The target is UPF0125 protein H8F01_17980, from Gammaproteobacteria.

Target sequence: MADRMTVEVVYATPAQRWLREVSLPVGSTVAEAIEASGLAREVPGLVVDPARLGVFSRKVTPDQLVGEGDRVEIYRPLMLDPKEARRRRAHEG

Starting binder: QISPEALEELAKAFFFKNIKKKGLSIEEIIEEAEKFFEKLFKKNYGVDDEEFSFYFNRIIIIMYDLYEEYKKQ

The predicted pose of the binder on its target:
Amino acid sequence: MADRMTVEVVYATPAQRWLREVSLPVGSTVAEAIEASGLAREVPGLVVDPARLGVFSRKVTPDQLVGEGDRVEIYRPLMLDPKEARRRRAHEG
Amino acid sequence: QISPEALEELAKAFFFKNIKKKGLSIEEIIEEAEKFFEKLFKKNYGVDDEEFSFYFNRIIIIMYDLYEEYKKQ
Repeated sequence: MADRMTVEVVYATPAQRWLREVSLPVGSTVAEAIEASGLAREVPGLVVDPARLGVFSRKVTPDQLVGEGDRVEIYRPLMLDPKEARRRRAHEG
Repeated sequence: QISPEALEELAKAFFFKNIKKKGLSIEEIIEEAEKFFEKLFKKNYGVDDEEFSFYFNRIIIIMYDLYEEYKKQ
């Protein structure tokens, strides 16, 4: 019999937070938690960048395992105000 | 660099200073925090734009956690 665990997945912008609780088989990954959460399909404009993920404020990769009670954090892409986006393009290199 | 514990302490201090003293929405508080922490992290820790974005996204999540708890009071 497969053991299961409870994991949270969160995404936030300054304007709003989305939080989902998912039940996953033990041995599941960060990527599987995000998929189970449905957030990428539910949140307009959300693009999951595999380099911008965390668990309790520490960077993780999509292939890392999650554990009971973990909270996977999806960080927004580098969506900057117009001034910052303009600066970043000017220094792209 | 900046530890997760340090980020939490900084986010908490900024949040409670602003939620109590201003009639600002959580979104407005987070926008003010972005301006404040961008200057602080770049000046005092040499953090570049990508590192700042990573740190600040974690701060947003922390502030929403604090906000949800604050609103329950």

All structures and binding effects here are computational predictions; none was measured in an experiment.

## Y64→L

Y64, on the binder's third helix, hydrogen-bonds to the target backbone at P14, A15 and Q16 and rests against P14, Q16 and R17. Does Y64→L bring a gain, a loss or no change?

A large predicted loss. The mutant cannot be placed on the target with confidence. Leucine has neither tyrosine's ring nor its hydroxyl, so it probably gives up packing and hydrogen bonds together.

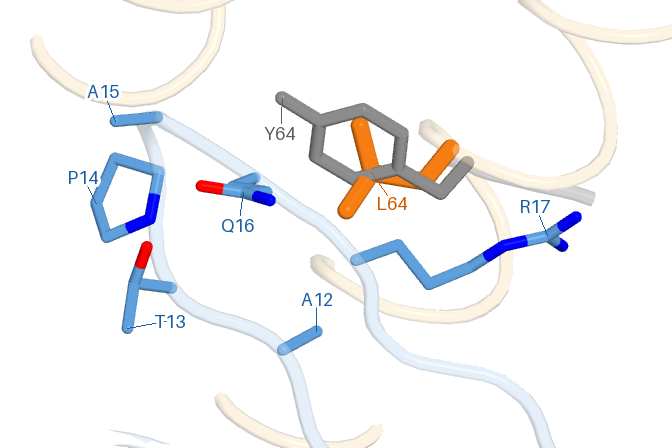
Y64→L beside target residues A12 to R17, with the old side chain gray, the new one orange and the target's residues blue. Only one of the repeated predictions is pictured each time, with dashes for its possible hydrogen bonds; the description keeps to bonds found in a majority of the models.

## E27→N

On the binder's second helix, E27 leans on the target's P14 and A15. Is binding weaker or stronger with E27→N?

Weaker, the prediction says. Asparagine hydrogen-bonds to the backbone of both residues and binder Y64 picks up target A12, but binder P4 leaves target S57. The new bonds may not repay the lost packing.

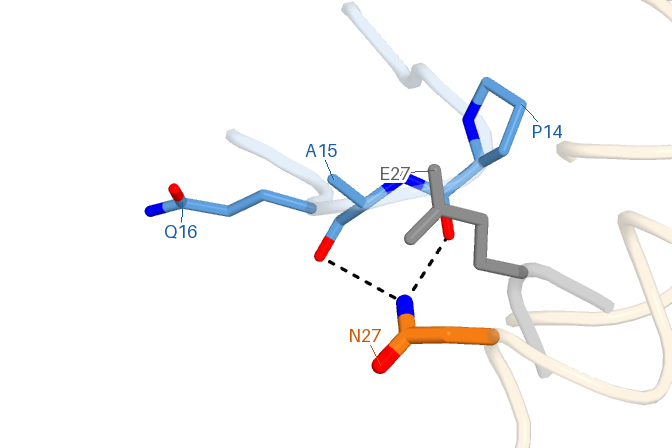
E27→N with target P14, A15 and Q16.

## F54→L

F54, on the binder's third helix, lies against target K59 and Y75. Should we prioritize F54→L when choosing binders to make?

Yes, predicted binding rises. Leucine touches only Y75, while binder R58 gains a hydrogen bond to that tyrosine. A smaller hydrophobic side chain may let its neighbors settle more comfortably. This mutant becomes the parent sequence.

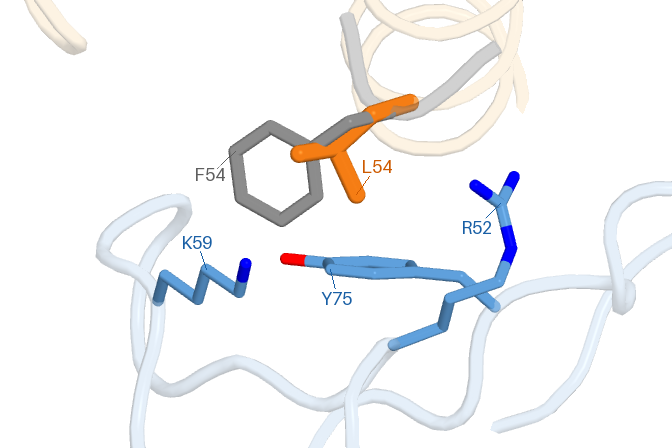
F54→L with target R52, K59 and Y75.

## N57→H

A turn further along, binder N57 packs against target Y75 and R76, hydrogen-bonding to both the backbone and side chain of R76. Is binding tighter or looser after N57→H?

It is predicted to be looser. Histidine keeps the packing but makes neither hydrogen bond, perhaps because its bulkier ring cannot line up with R76.

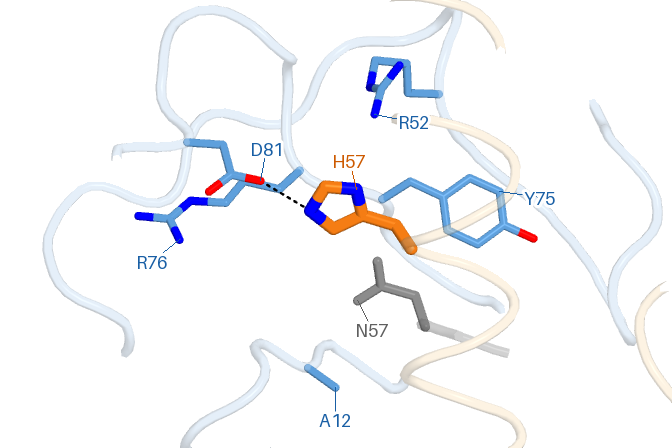
N57→H near target R52, Y75 and R76.

## D65→N

Late in the third helix, binder D65 forms salt bridges with target R17 and R71. Would you call D65→N a gain or a loss?

Seemingly a large loss, as modelled. Asparagine manages only a hydrogen bond to R17, and binder E50 loses touch with target L78. The shape hardly changes, which suggests that the two arginines need a negative charge.

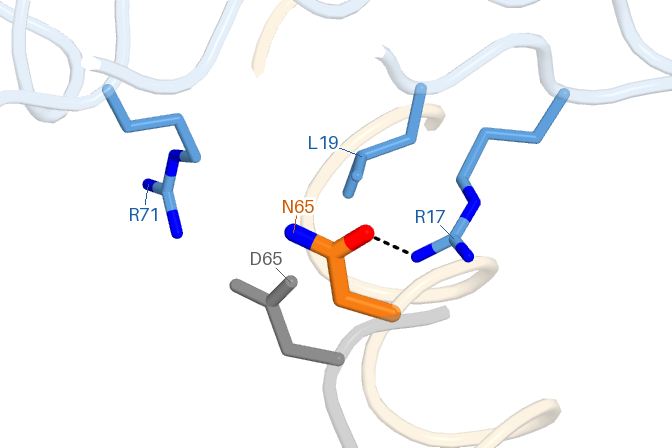
D65→N with target R17, L19 and R71.

## D65→E

Glutamate offers the same charge as the binder aspartate that bridges target R17 and R71, on a longer arm. If we make D65→E, do we lose affinity?

Yes, predicted affinity falls sharply. Only the R71 salt bridge survives, and binder N57 drops its hydrogen bond to the side chain of target R76. Charge alone appears insufficient: aspartate's length probably positions it to serve both arginines.

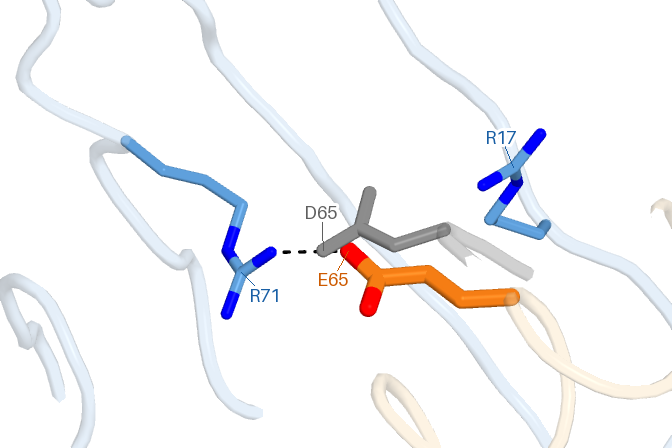
D65→E with target R17 and R71.

## E50→P

Early in the third helix, binder E50 rests on target L78. Gain, loss or no change from E50→P?

A large computed loss. Proline finds no lasting contact, and three other binder residues let go: E5 of target R58, E27 of P14, and N57 of its side-chain hydrogen bond with R76. Such scattered damage suggests that proline's rigid backbone shifts the helix or how the binder sits.

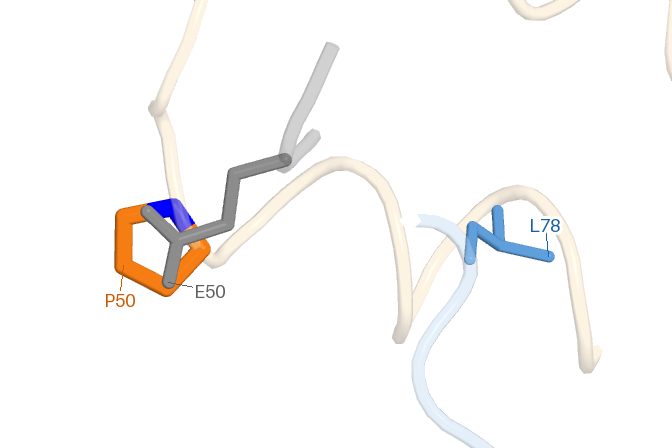
E50→P with target L78.

## N57→L

Leucine is close in size to binder N57, which packs on target Y75 and R76 and hydrogen-bonds to R76. Does N57→L make a weaker or stronger binder?

Far weaker, by prediction, and no reliable bound arrangement emerges. A nonpolar side chain here would likely cover the polar groups of R76 without offering them a partner.

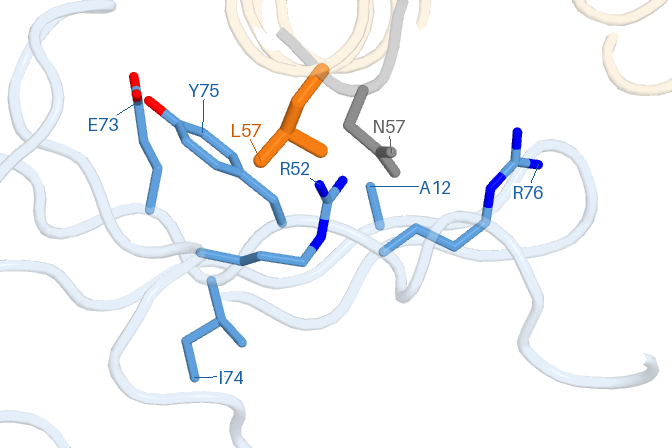
N57→L near target E73, I74, Y75 and R76.

## N57→S

Serine puts a shorter polar group where binder N57 meets target Y75 and hydrogen-bonds to R76. Does N57→S deserve priority?

Yes, binding is expected to improve. Serine keeps the Y75 contact and the bond to the R76 backbone. The target's R76 also gains a salt bridge with binder E34 and packing from binder I60. Plausibly, the small side chain satisfies the backbone while leaving the arginine room to reach other partners. The mutation joins F54→L in the parent sequence.

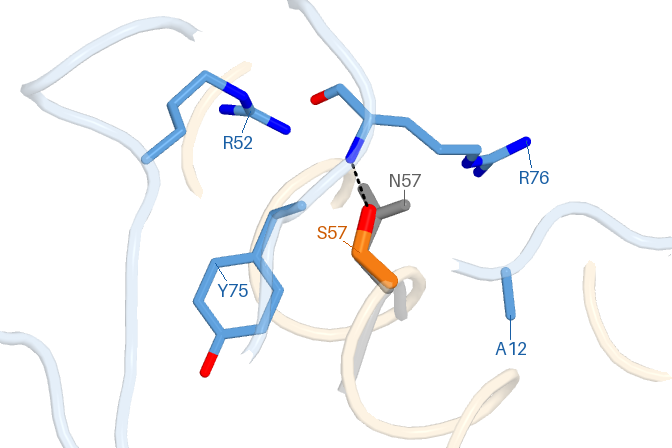
N57→S near target R52, Y75 and R76.

## S57→Y

The binder's S57 now touches target Y75 and bonds to the backbone of R76. Tighter or looser after S57→Y?

Looser, in the model. Tyrosine packs against both residues and hydrogen-bonds to the R76 side chain, and binder E38 pairs with target K83. However, the backbone bond disappears, as do the contacts of binder E34 and I60 with R76. Like histidine and leucine, tyrosine seems a poor substitute for a compact group that bonds to the backbone.

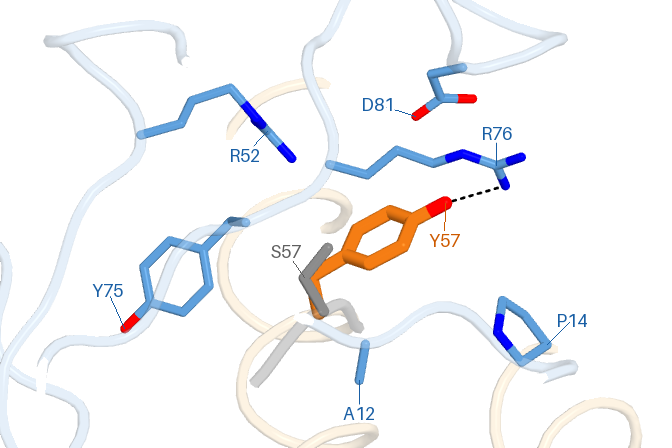
S57→Y near target Y75, R76 and D81.

## S53→W

On the same helix, binder S53 hydrogen-bonds to target R52. Is S53→W likely to be a gain or a loss?

The prediction points to a loss. Tryptophan trades that bond for packing on target R76, which loses its contacts with binder E34 and I60. The large ring may crowd out the arginine's other partners.

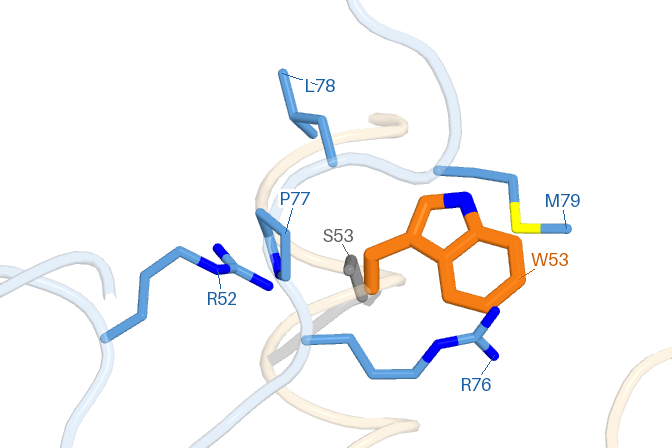
S53→W near target R52, R76 and L78.

## E50→F

Binder E50 touches a hydrophobic residue, the target's L78. Does E50→F cost us affinity?

No, predicted affinity is about the same. Phenylalanine also lies against L78, and binder L54 adds a contact with target R52. The position apparently needs no charge and gains little from a ring, which fits a backbone explanation for proline's effect. The parent sequence keeps E50.

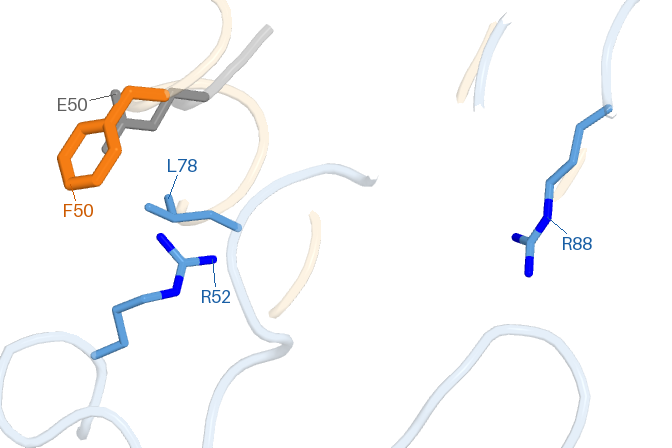
E50→F with target R52, L78 and R88.

## R58→M

The binder's R58, midway along the third helix, packs against target S57 and Y75, hydrogen-bonding to the backbone of the first and the side chain of the second. Is R58→M a gain, a loss or neither?

A predicted gain. Methionine keeps the packing without the hydrogen bonds. Binder L54 now also reaches target R52 and K59, although binder E34 loses its salt bridge to R76. With target R58 and K59 close by, shedding a positive charge while keeping a long, flexible side chain may be what helps. The parent sequence takes on this mutation.

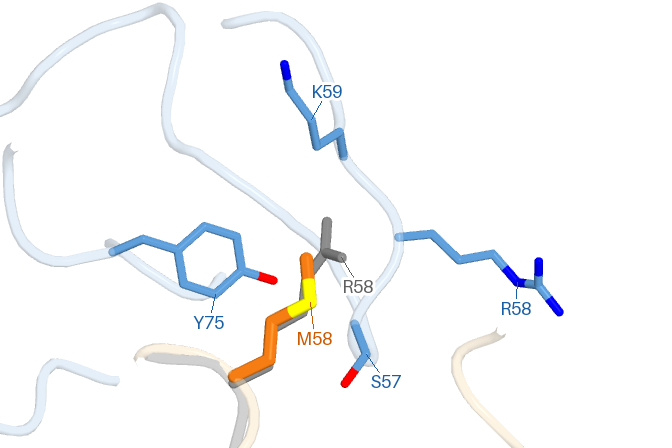
Binder R58→M with target S57, R58, K59 and Y75.

## Y64→D

Binder Y64 bonds to the target backbone from P14 to Q16 and packs against P14, Q16 and the positively charged R17. Weaker or stronger with Y64→D?

Much weaker, as computed. Aspartate only packs against R17, forming no salt bridge. Like leucine, it probably lacks the reach and broad face that let tyrosine engage this stretch.

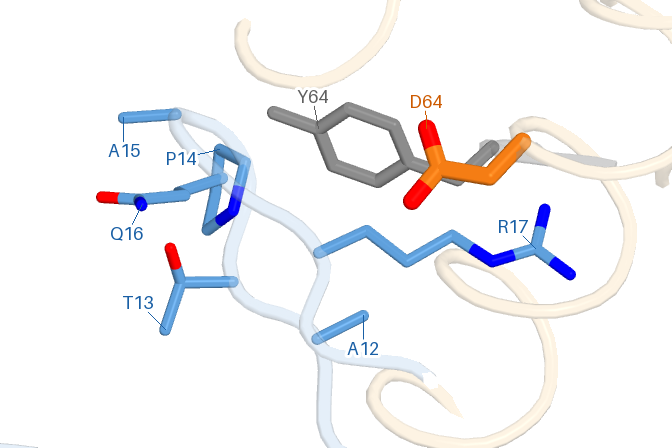
Y64→D beside target residues A12 to R17.

## E34→D

In the current parent sequence, E34 on the binder's second helix only grazes target R76. Should E34→D move up the list of binders to make?

There is no particular reason, since predicted binding barely changes. Aspartate brushes target K83 instead, and binder I60 loses contact with R76. Neither acid seems engaged enough for its length to matter, and E34 stays.

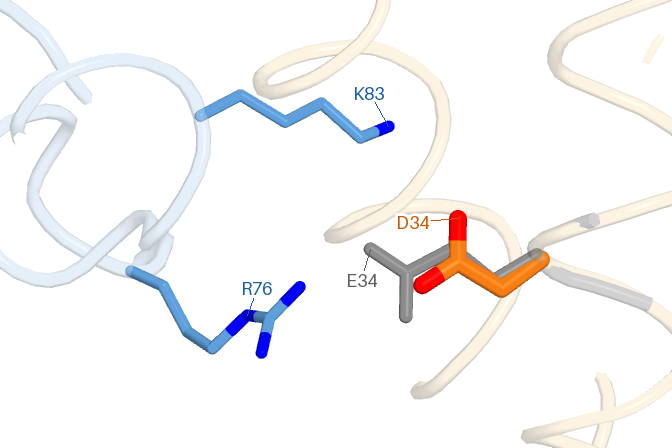
E34→D with target R76 and K83.

## D49→E

Binder D49, early in the third helix, has no persistent contact with the target. Does D49→E tighten or loosen binding?

Neither, really, according to the prediction. Glutamate finds no steady partner either, so the extra length presumably has nothing to act on. The parent sequence is unchanged.

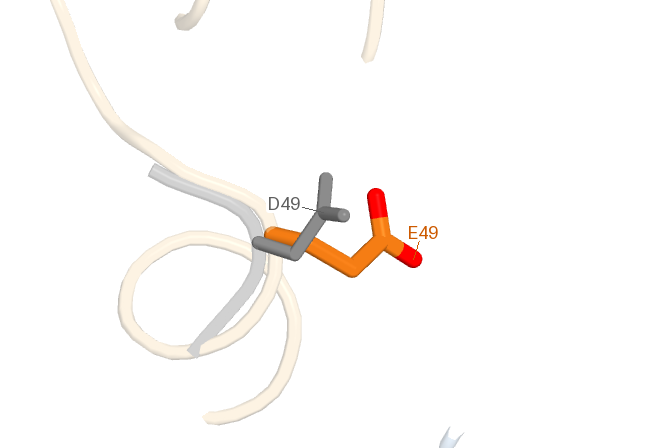
D49→E, with no target residue close enough to be drawn.

## What this target wants

The best design carries F54→L, N57→S and R58→M. Its interface is modelled with confidence, and it is predicted to bind far better than the starting binder.

Final sequence: QISPEALEELAKAFFFKNIKKKGLSIEEIIEEAEKFFEKLFKKNYGVDDEEFSLYFSMIIIIMYDLYEEYKKQ

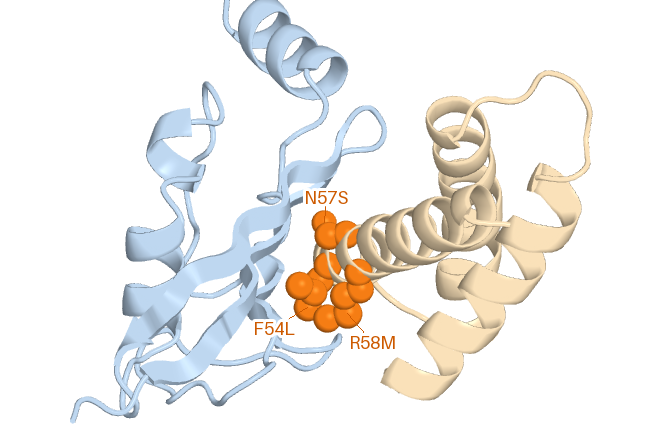
The final complex, with the target pale blue, the binder pale orange and the side chains that differ from the start as orange spheres.

The binder's third helix carries most of the interface. The predictions favor keeping tyrosine at 64, for packing and backbone hydrogen bonds around target P14 to R17, and aspartate at 65, between target R17 and R71. Around target Y75, they favor flexible, uncharged hydrophobic side chains: leucine at binder position 54 and methionine at 58. Small polar residues suit binder positions 53 and 57, where serines bond to target R52 and the R76 backbone.

Binder E27 is preferred over asparagine beside target P14 and A15. Binder I60 and I61 add packing, on target A12 to P14 and on V10, E73 and Y75 respectively, though neither was mutated. Positions 34, 49 and 50 tolerate D, E and F respectively, with no predicted benefit.

The predictions argue against bulky rings at 53 or 57, leucine at 57, proline at 50, shortening Y64, and neutralizing or lengthening D65.